Biochemist: This site on a bacterial DUF4160 domain-containing protein mixes greasy helix and strand surfaces with arginines, amides and backbone groups. How does a minibinder cover the hydrophobic parts while giving the polar ones partners to replace water?

The target sequence is: MPAITRFRGLNIGIYTADHRPAHVHVEGAGLLIVFYLNCWTGPVAIRESYGANSKTEKQVANFLNENLQLLCTAWENFHGDPT

The starting binder is: MSLAEGLLARIFFNPGKSPKKLINIIKIIALMAMNFAKYEDAKDDKKEYKKDLKELKKDLKEYMKSPEADDDTKKMAKKAIKAIDEALKALDKQ

In silico complex, binder last:
Amino acid sequence: MPAITRFRGLNIGIYTADHRPAHVHVEGAGLLIVFYLNCWTGPVAIRESYGANSKTEKQVANFLNENLQLLCTAWENFHGDPT
Amino acid sequence: MSLAEGLLARIFFNPGKSPKKLINIIKIIALMAMNFAKYEDAKDDKKEYKKDLKELKKDLKEYMKSPEADDDTKKMAKKAIKAIDEALKALDKQ
Repeated sequence: MPAITRFRGLNIGIYTADHRPAHVHVEGAGLLIVFYLNCWTGPVAIRESYGANSKTEKQVANFLNENLQLLCTAWENFHGDPT
Repeated sequence: MSLAEGLLARIFFNPGKSPKKLINIIKIIALMAMNFAKYEDAKDDKKEYKKDLKELKKDLKEYMKSPEADDDTKKMAKKAIKAIDEALKALDKQ
């Protein structure tokens, strides 16, 4: 999985063999979170979360929401319609 | 795991795939680095991000010199390089 950005030591990426609805994987530091992007309006929503506390989940979600348009555009370039 | 290694291999070693989508992804990575630079939380992350952006810039320049690059993809690569340069400057403000 190529990471498309980073946040506080975590890699955030889009798998090339995925399908709708648009989502990103957040990995590192012993944790894994999968967020639905809910393109194009957001907000992002957790699909799965392992090893992360609520504070980390909120911090990552805030970062993803700030970058939502770019993340949805990246997913669209990989997979087409993100909805 | 490097941001650059998987994406650029796909540009050069996956014939039949449009390089335009991958060049757009590289530009998006650079634009997101501008947003990342605002946080200033993780010194190791900055170092790794700068390394990856420099590799992406090198490979875009190499692509632009290749016979496979047309006028459209050269223009897109120039825009992506400009975004990388801006991101590198933002990351260097530490």

Structural biologist: We can follow changes to the 94-residue binder, comparing each round with the best design so far, the reference. Every structure and effect on binding we discuss is computed, not measured. At the start, binder helix 2 lies against the target's helices and strand, while helix 3 meets that strand and the following loop.

Biochemist: What comes of R10A/K89D?

Structural biologist: It scores level with the reference, so neither change is kept. In helix 1, arginine and alanine alike only graze target T16 and F78. Position 89, in helix 4, makes no lasting contact with either charge.

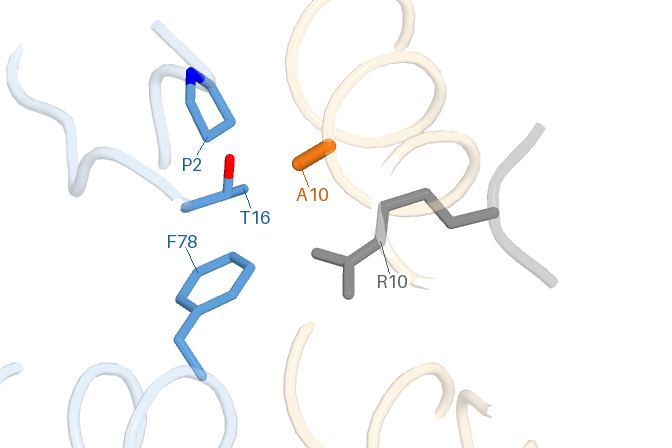
R10A near target P2, T16 and F78, with the old side chain gray, the new one orange and target residues blue. Each close-up shows one of several predicted models, with close polar atoms joined by dashes; the discussion ignores those that don't recur across predictions.

Biochemist: And I25V/L31V/N35Q/Y49R?

Structural biologist: That is predicted to weaken binding and is dropped. In the reference, I25 rests on target A74, N77 and F78, L31 covers target L70, and N35 and Y49 hydrogen-bond to target N67 and T5, respectively. The variant cannot be placed reliably. Shorter valines may cover less hydrophobic surface, but no single change can be blamed.

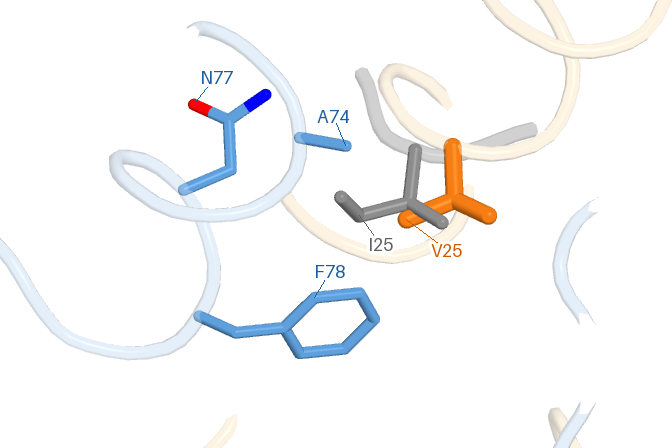
I25V beside target A74, N77 and F78.

Biochemist: How does R10K/Y39F fare?

Structural biologist: It scores far below the reference, with no trustworthy bound arrangement. Y39, in the loop after helix 2, normally lies against target F7 and F63 and hydrogen-bonds to target E66. Phenylalanine lacks the hydroxyl for that bond, a plausible cause, although R10K comes with it.

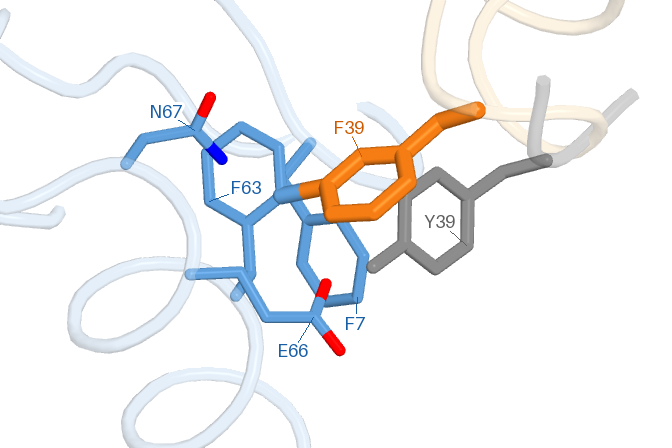
Y39F among target F7, F63, E66 and N67.

Biochemist: What about K17I/D45Q?

Structural biologist: The pair is computed to be favorable and becomes the reference. Loop residue 17 had no steady partner, but as isoleucine it meets target F78. In helix 3, Q45 touches target G9, giving up aspartate's hydrogen bonds to the backbone of target R8 and G9. The binder shifts, and its L3 leaves target A3 and I4. Covering the aromatic ring may outweigh those losses.

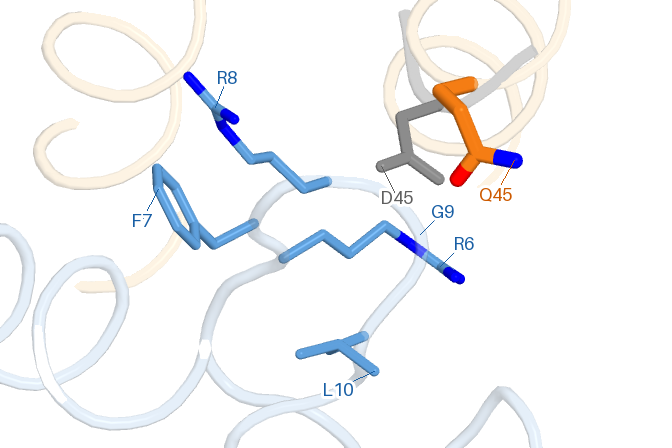
D45Q beside target R6, F7, R8 and G9.

Biochemist: What does F12I/I17V/I25M/Y39L do?

Structural biologist: It is predicted to destabilize the complex, so the reference stands. The binder shifts, with V17 still on target F78 and M25 reaching target I4. However, position 12 loses target I4 and F78, and L39 keeps target F63 without target F7 or the bond to target E66. Removing the aromatic side chains probably costs more than methionine recovers.

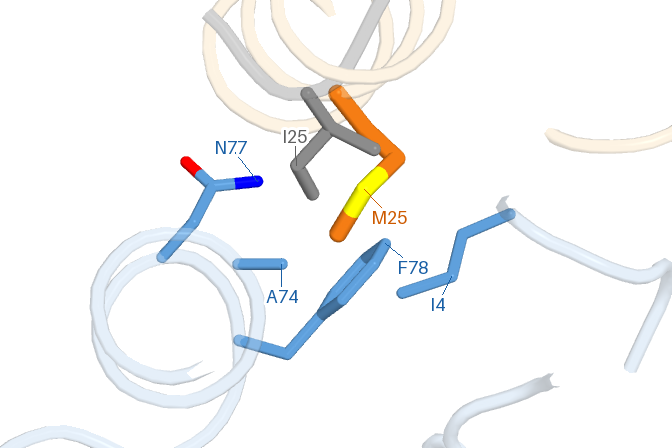
I25M with target I4, A74, N77 and F78.

Biochemist: Where does L3I/R10L/I29T land?

Structural biologist: It scores above the reference, and all three carry forward. Two previously disengaged helix 1 positions join the interface: I3 against target A3, T5 and R6, and L10 against target P2 and F78. In helix 2, T29 still touches target I4 and adds a hydrogen bond to its backbone. Threonine seems suited to this strand because it offers both a methyl and a hydroxyl, though its contribution is not isolated.

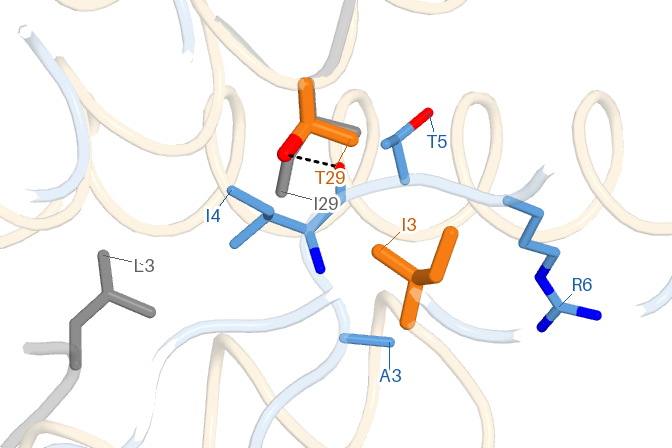
L3I and I29T along target A3, I4, T5 and R6.

Biochemist: And L10I/Y39L on that background?

Structural biologist: This round is computed to be unfavorable and is set aside. I10 keeps target P2 and F78 and adds target T16. L39, though, only brushes target F7 and E66, losing tyrosine's packing and hydrogen bond. That makes position 39 the likelier cause.

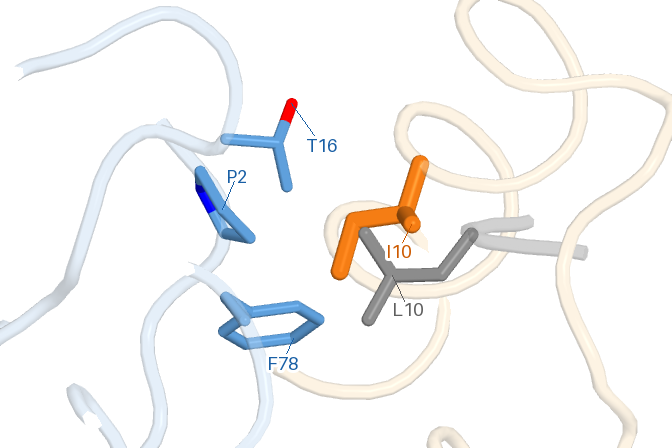
L10I near target P2, T16 and F78.

Biochemist: What happens with K21R/Q45D/Y49L?

Structural biologist: Predicted binding is essentially unchanged, so the reference stays. R21 settles against target N77, and D45 regains the backbone bonds to target R8 and G9. Meanwhile, L49 trades tyrosine's bond to target T5 for contact with target R6, and binder N14 loses its bond to target T16. Gains and losses may cancel.

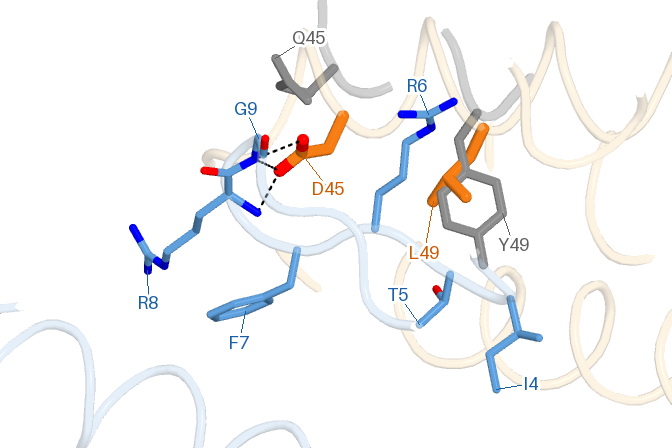
Q45D and Y49L along target residues I4 through G9.

Biochemist: How about K21H/I28W/F36V?

Structural biologist: It is predicted to weaken binding greatly and is discarded. In the reference, I28 fits against target L70, T73 and A74, while F36 touches target R6 and F63. Tryptophan may be too bulky between the helices, and valine may leave a gap, but without a dependable model of this complex both ideas are conjecture.

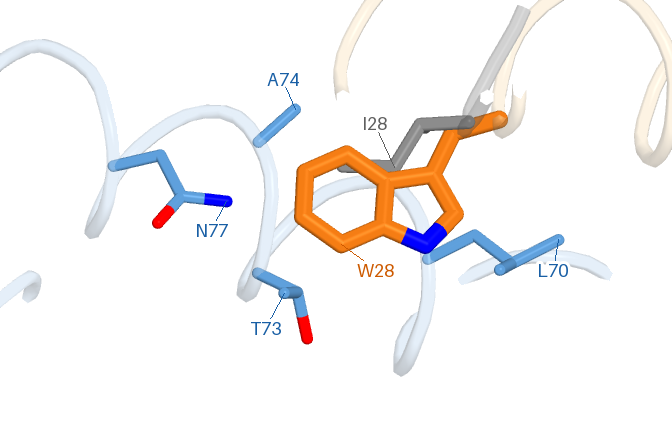
I28W facing target L70, T73, A74 and N77.

Biochemist: What follows from M32L/A42L/Q45D/Y49L?

Structural biologist: It scores far above the reference and replaces it. L32 keeps methionine's partners, target I4, T5, N67, L70 and L71, bridging strand and helix. Loop residue L42 reaches target F7 and R8, which alanine did not. D45 again bonds to the target backbone, L49 meets target R6, and binder D41 gains a salt bridge to target R8. Since Q45D/Y49L was neutral alongside K21R, the leucines at 32 and 42 probably matter most, one being less flexible than methionine and the other covering new surface.

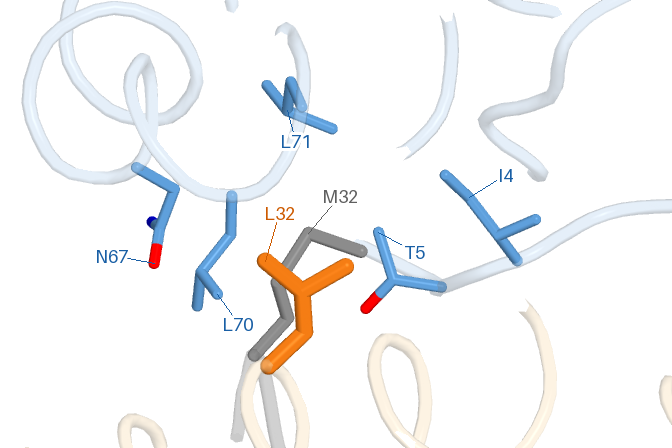
M32L among target I4, T5, N67, L70 and L71.

Biochemist: And Y39V/D41V?

Structural biologist: That is computed to be strongly unfavorable and is not kept. Neither valine holds a target contact, so the hydrogen bond to target E66 and the salt bridge to target R8 both disappear. These loop positions appear to need reach and polar groups that valine cannot supply.

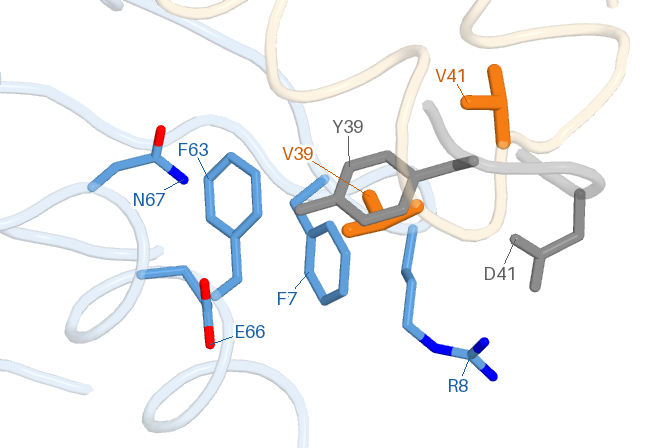
Y39V and D41V near target F7, R8, F63 and E66.

Biochemist: What is the prediction for I3Q/K21Y/I25W/F36Q?

Structural biologist: It scores far below the reference. W25 spreads over target P2, I4, I14, A74 and F78, Y21 touches target N77 and F78, and Q36 hydrogen-bonds to target T5 and R6. But Q3 lets go of the strand, and binder L10 and I17 both leave target F78. The large rings may displace neighbors that fitted better, so new contacts alone are a poor guide.

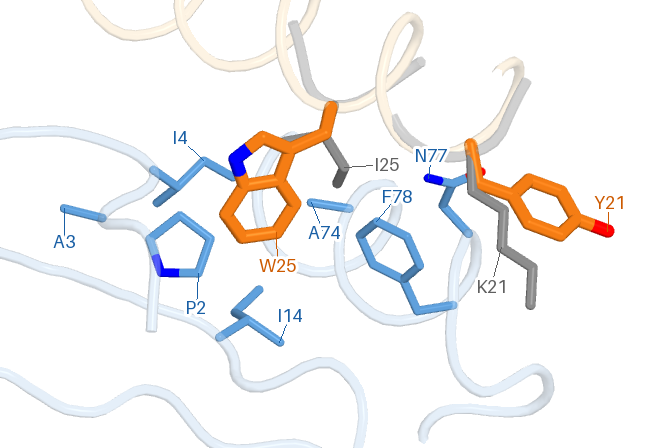
I25W and K21Y with target P2, I4, I14, A74, N77 and F78.

Biochemist: What about I25R/L42A?

Structural biologist: The pair is predicted to destabilize the complex and is dropped. R25 bonds to the backbone of target P2 and I14 but abandons target A74, N77 and F78. A42 no longer reaches target F7 and R8. This fits a useful role for L42, although placing a charge in hydrophobic surroundings at 25 could also be costly.

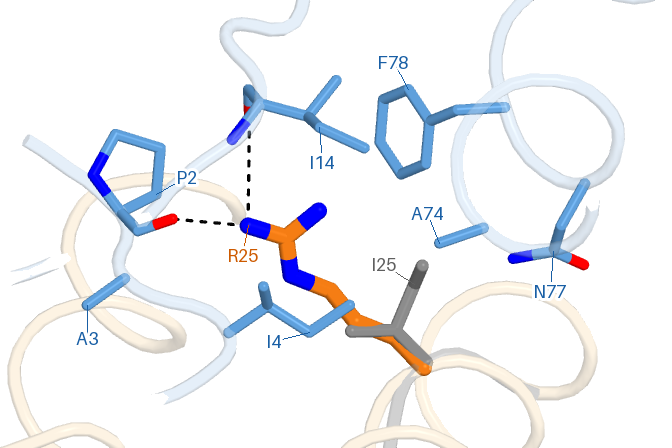
I25R among target P2, I4, I14, A74, N77 and F78.

Biochemist: How does K21R/F36I compare?

Structural biologist: It is predicted to strengthen binding and becomes the reference. I36, in helix 2, touches both target F7 and F63, where phenylalanine met only the latter, and binder Y39 regains target F7. R21 lies against target N77, replacing a backbone hydrogen bond. K21R appeared in a neutral round, so a better fit of isoleucine against the rings is the likelier explanation, though not a proven one.

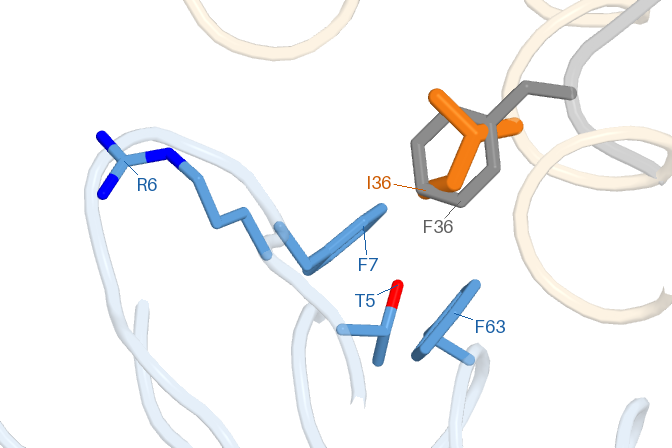
F36I beside target T5, R6, F7 and F63.

Biochemist: And N24K/L31E?

Structural biologist: It scores about the same and is not adopted. K24 still touches target N77 without asparagine's hydrogen bond, and E31 still lies on target L70. These helix 2 positions may be exposed enough for the carbon chains to make contact while the charges stay in water.

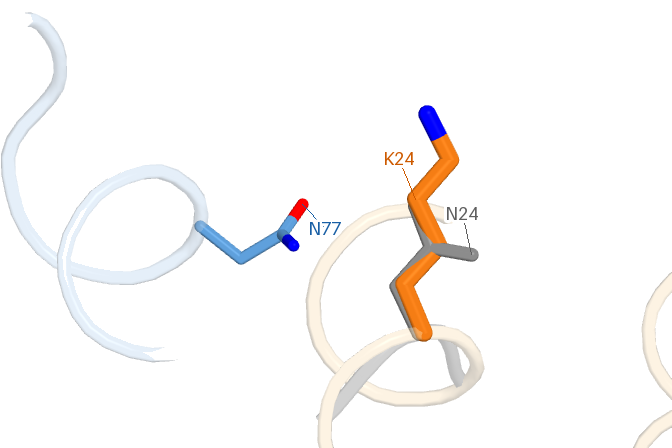
N24K next to target N77.

Biochemist: What does N24P/I28M/L32N/D45E give?

Structural biologist: It is computed to be highly unfavorable, and no convincing complex emerges, so the reference holds. Proline may disturb helix 2, methionine may fit target L70, T73 and A74 less well, and N32 puts an amide where leucine covered target I4 and L70. Glutamate could overshoot the target backbone that D45 bonds to. These possibilities cannot be separated.

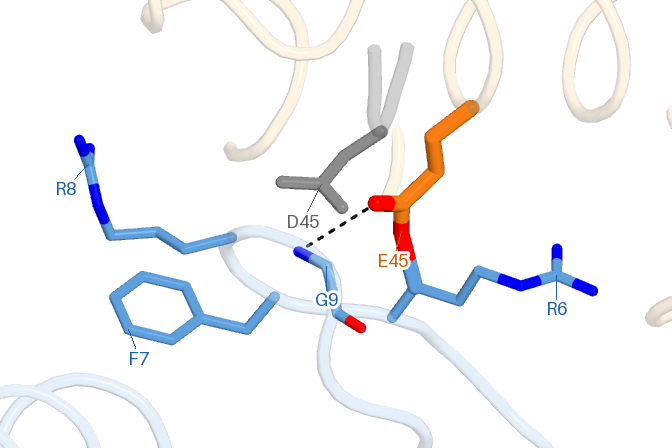
D45E by target R6, F7, R8 and G9.

Biochemist: How does I36S/Y39N turn out?

Structural biologist: It is predicted to destabilize the complex severely and is rejected. S36 only skims target F63, and N39 only skims target R8. Packing from both positions on target F7 and F63 is lost, along with the bond to target E66. Small polar side chains apparently cannot cover this aromatic patch.

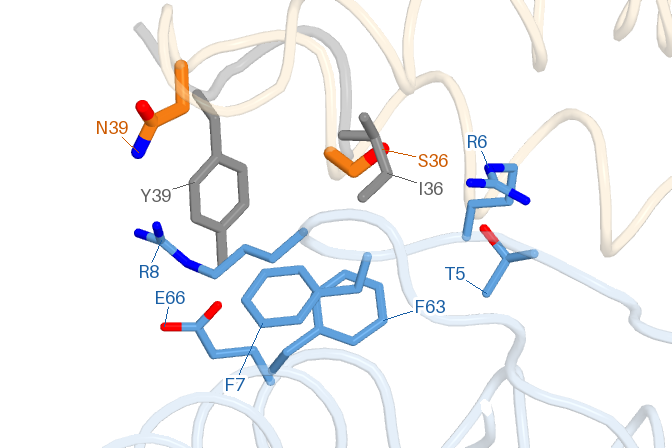
I36S and Y39N near target F7, R8, F63 and E66.

Biochemist: And E55A/M76E?

Structural biologist: It is computed to be neutral, leaving the reference in place. These positions, in helices 3 and 4, have no persistent contact with the target before or after.

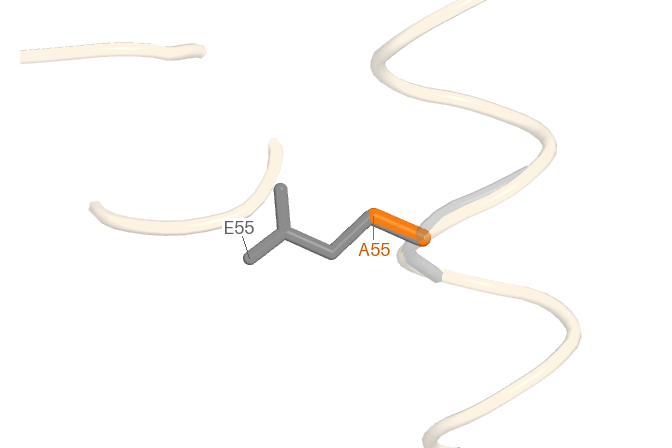
E55A, with no target residue close enough to be drawn.

Biochemist: Which design comes out best, and what does this target want?

Structural biologist: The reference established by K21R/F36I, which scores far above the start and has a confidently predicted interface. It carries L3I/R10L/K17I/K21R/I29T/M32L/F36I/A42L/Y49L.

Its sequence is: MSIAEGLLALIFFNPGISPKRLINIIKITALLAMNIAKYEDLKDDKKELKKDLKELKKDLKEYMKSPEADDDTKKMAKKAIKAIDEALKALDKQ

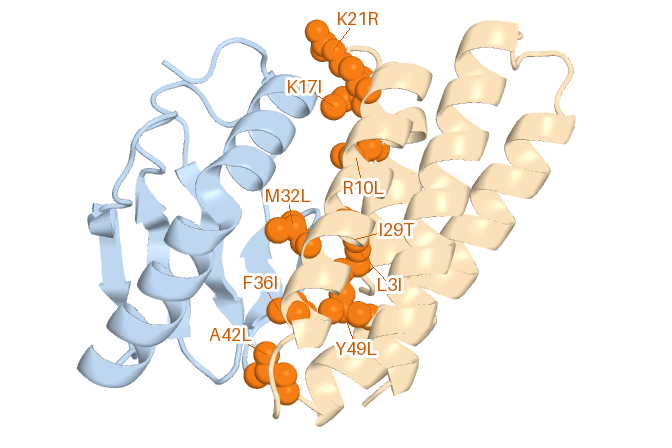
The whole final complex, with the target pale blue, the binder pale orange and side chains that differ from the start as orange spheres.

Structural biologist: Because changes came in groups, individual roles remain inferences. The predictions favor medium-sized aliphatic side chains along helix 2: I25 and I28 on the target's helical surface, L32 between helix and strand, and I36 on target F7 and F63. Around them, L10 and I17 cover target F78, I3 lies along the strand, and L42 reaches target F7 and R8.

They favor polar groups where a partner is waiting: T29 and D45 for the target backbone, N35 for target N67, D41 for target R8, and especially Y39 for target E66. Every round replacing that tyrosine scores below its reference. The predictions argue against tryptophan at 25 or 28, arginine at 25, polar residues at 32 or 36, and proline within helix 2, and they show little to gain from the changes away from the interface.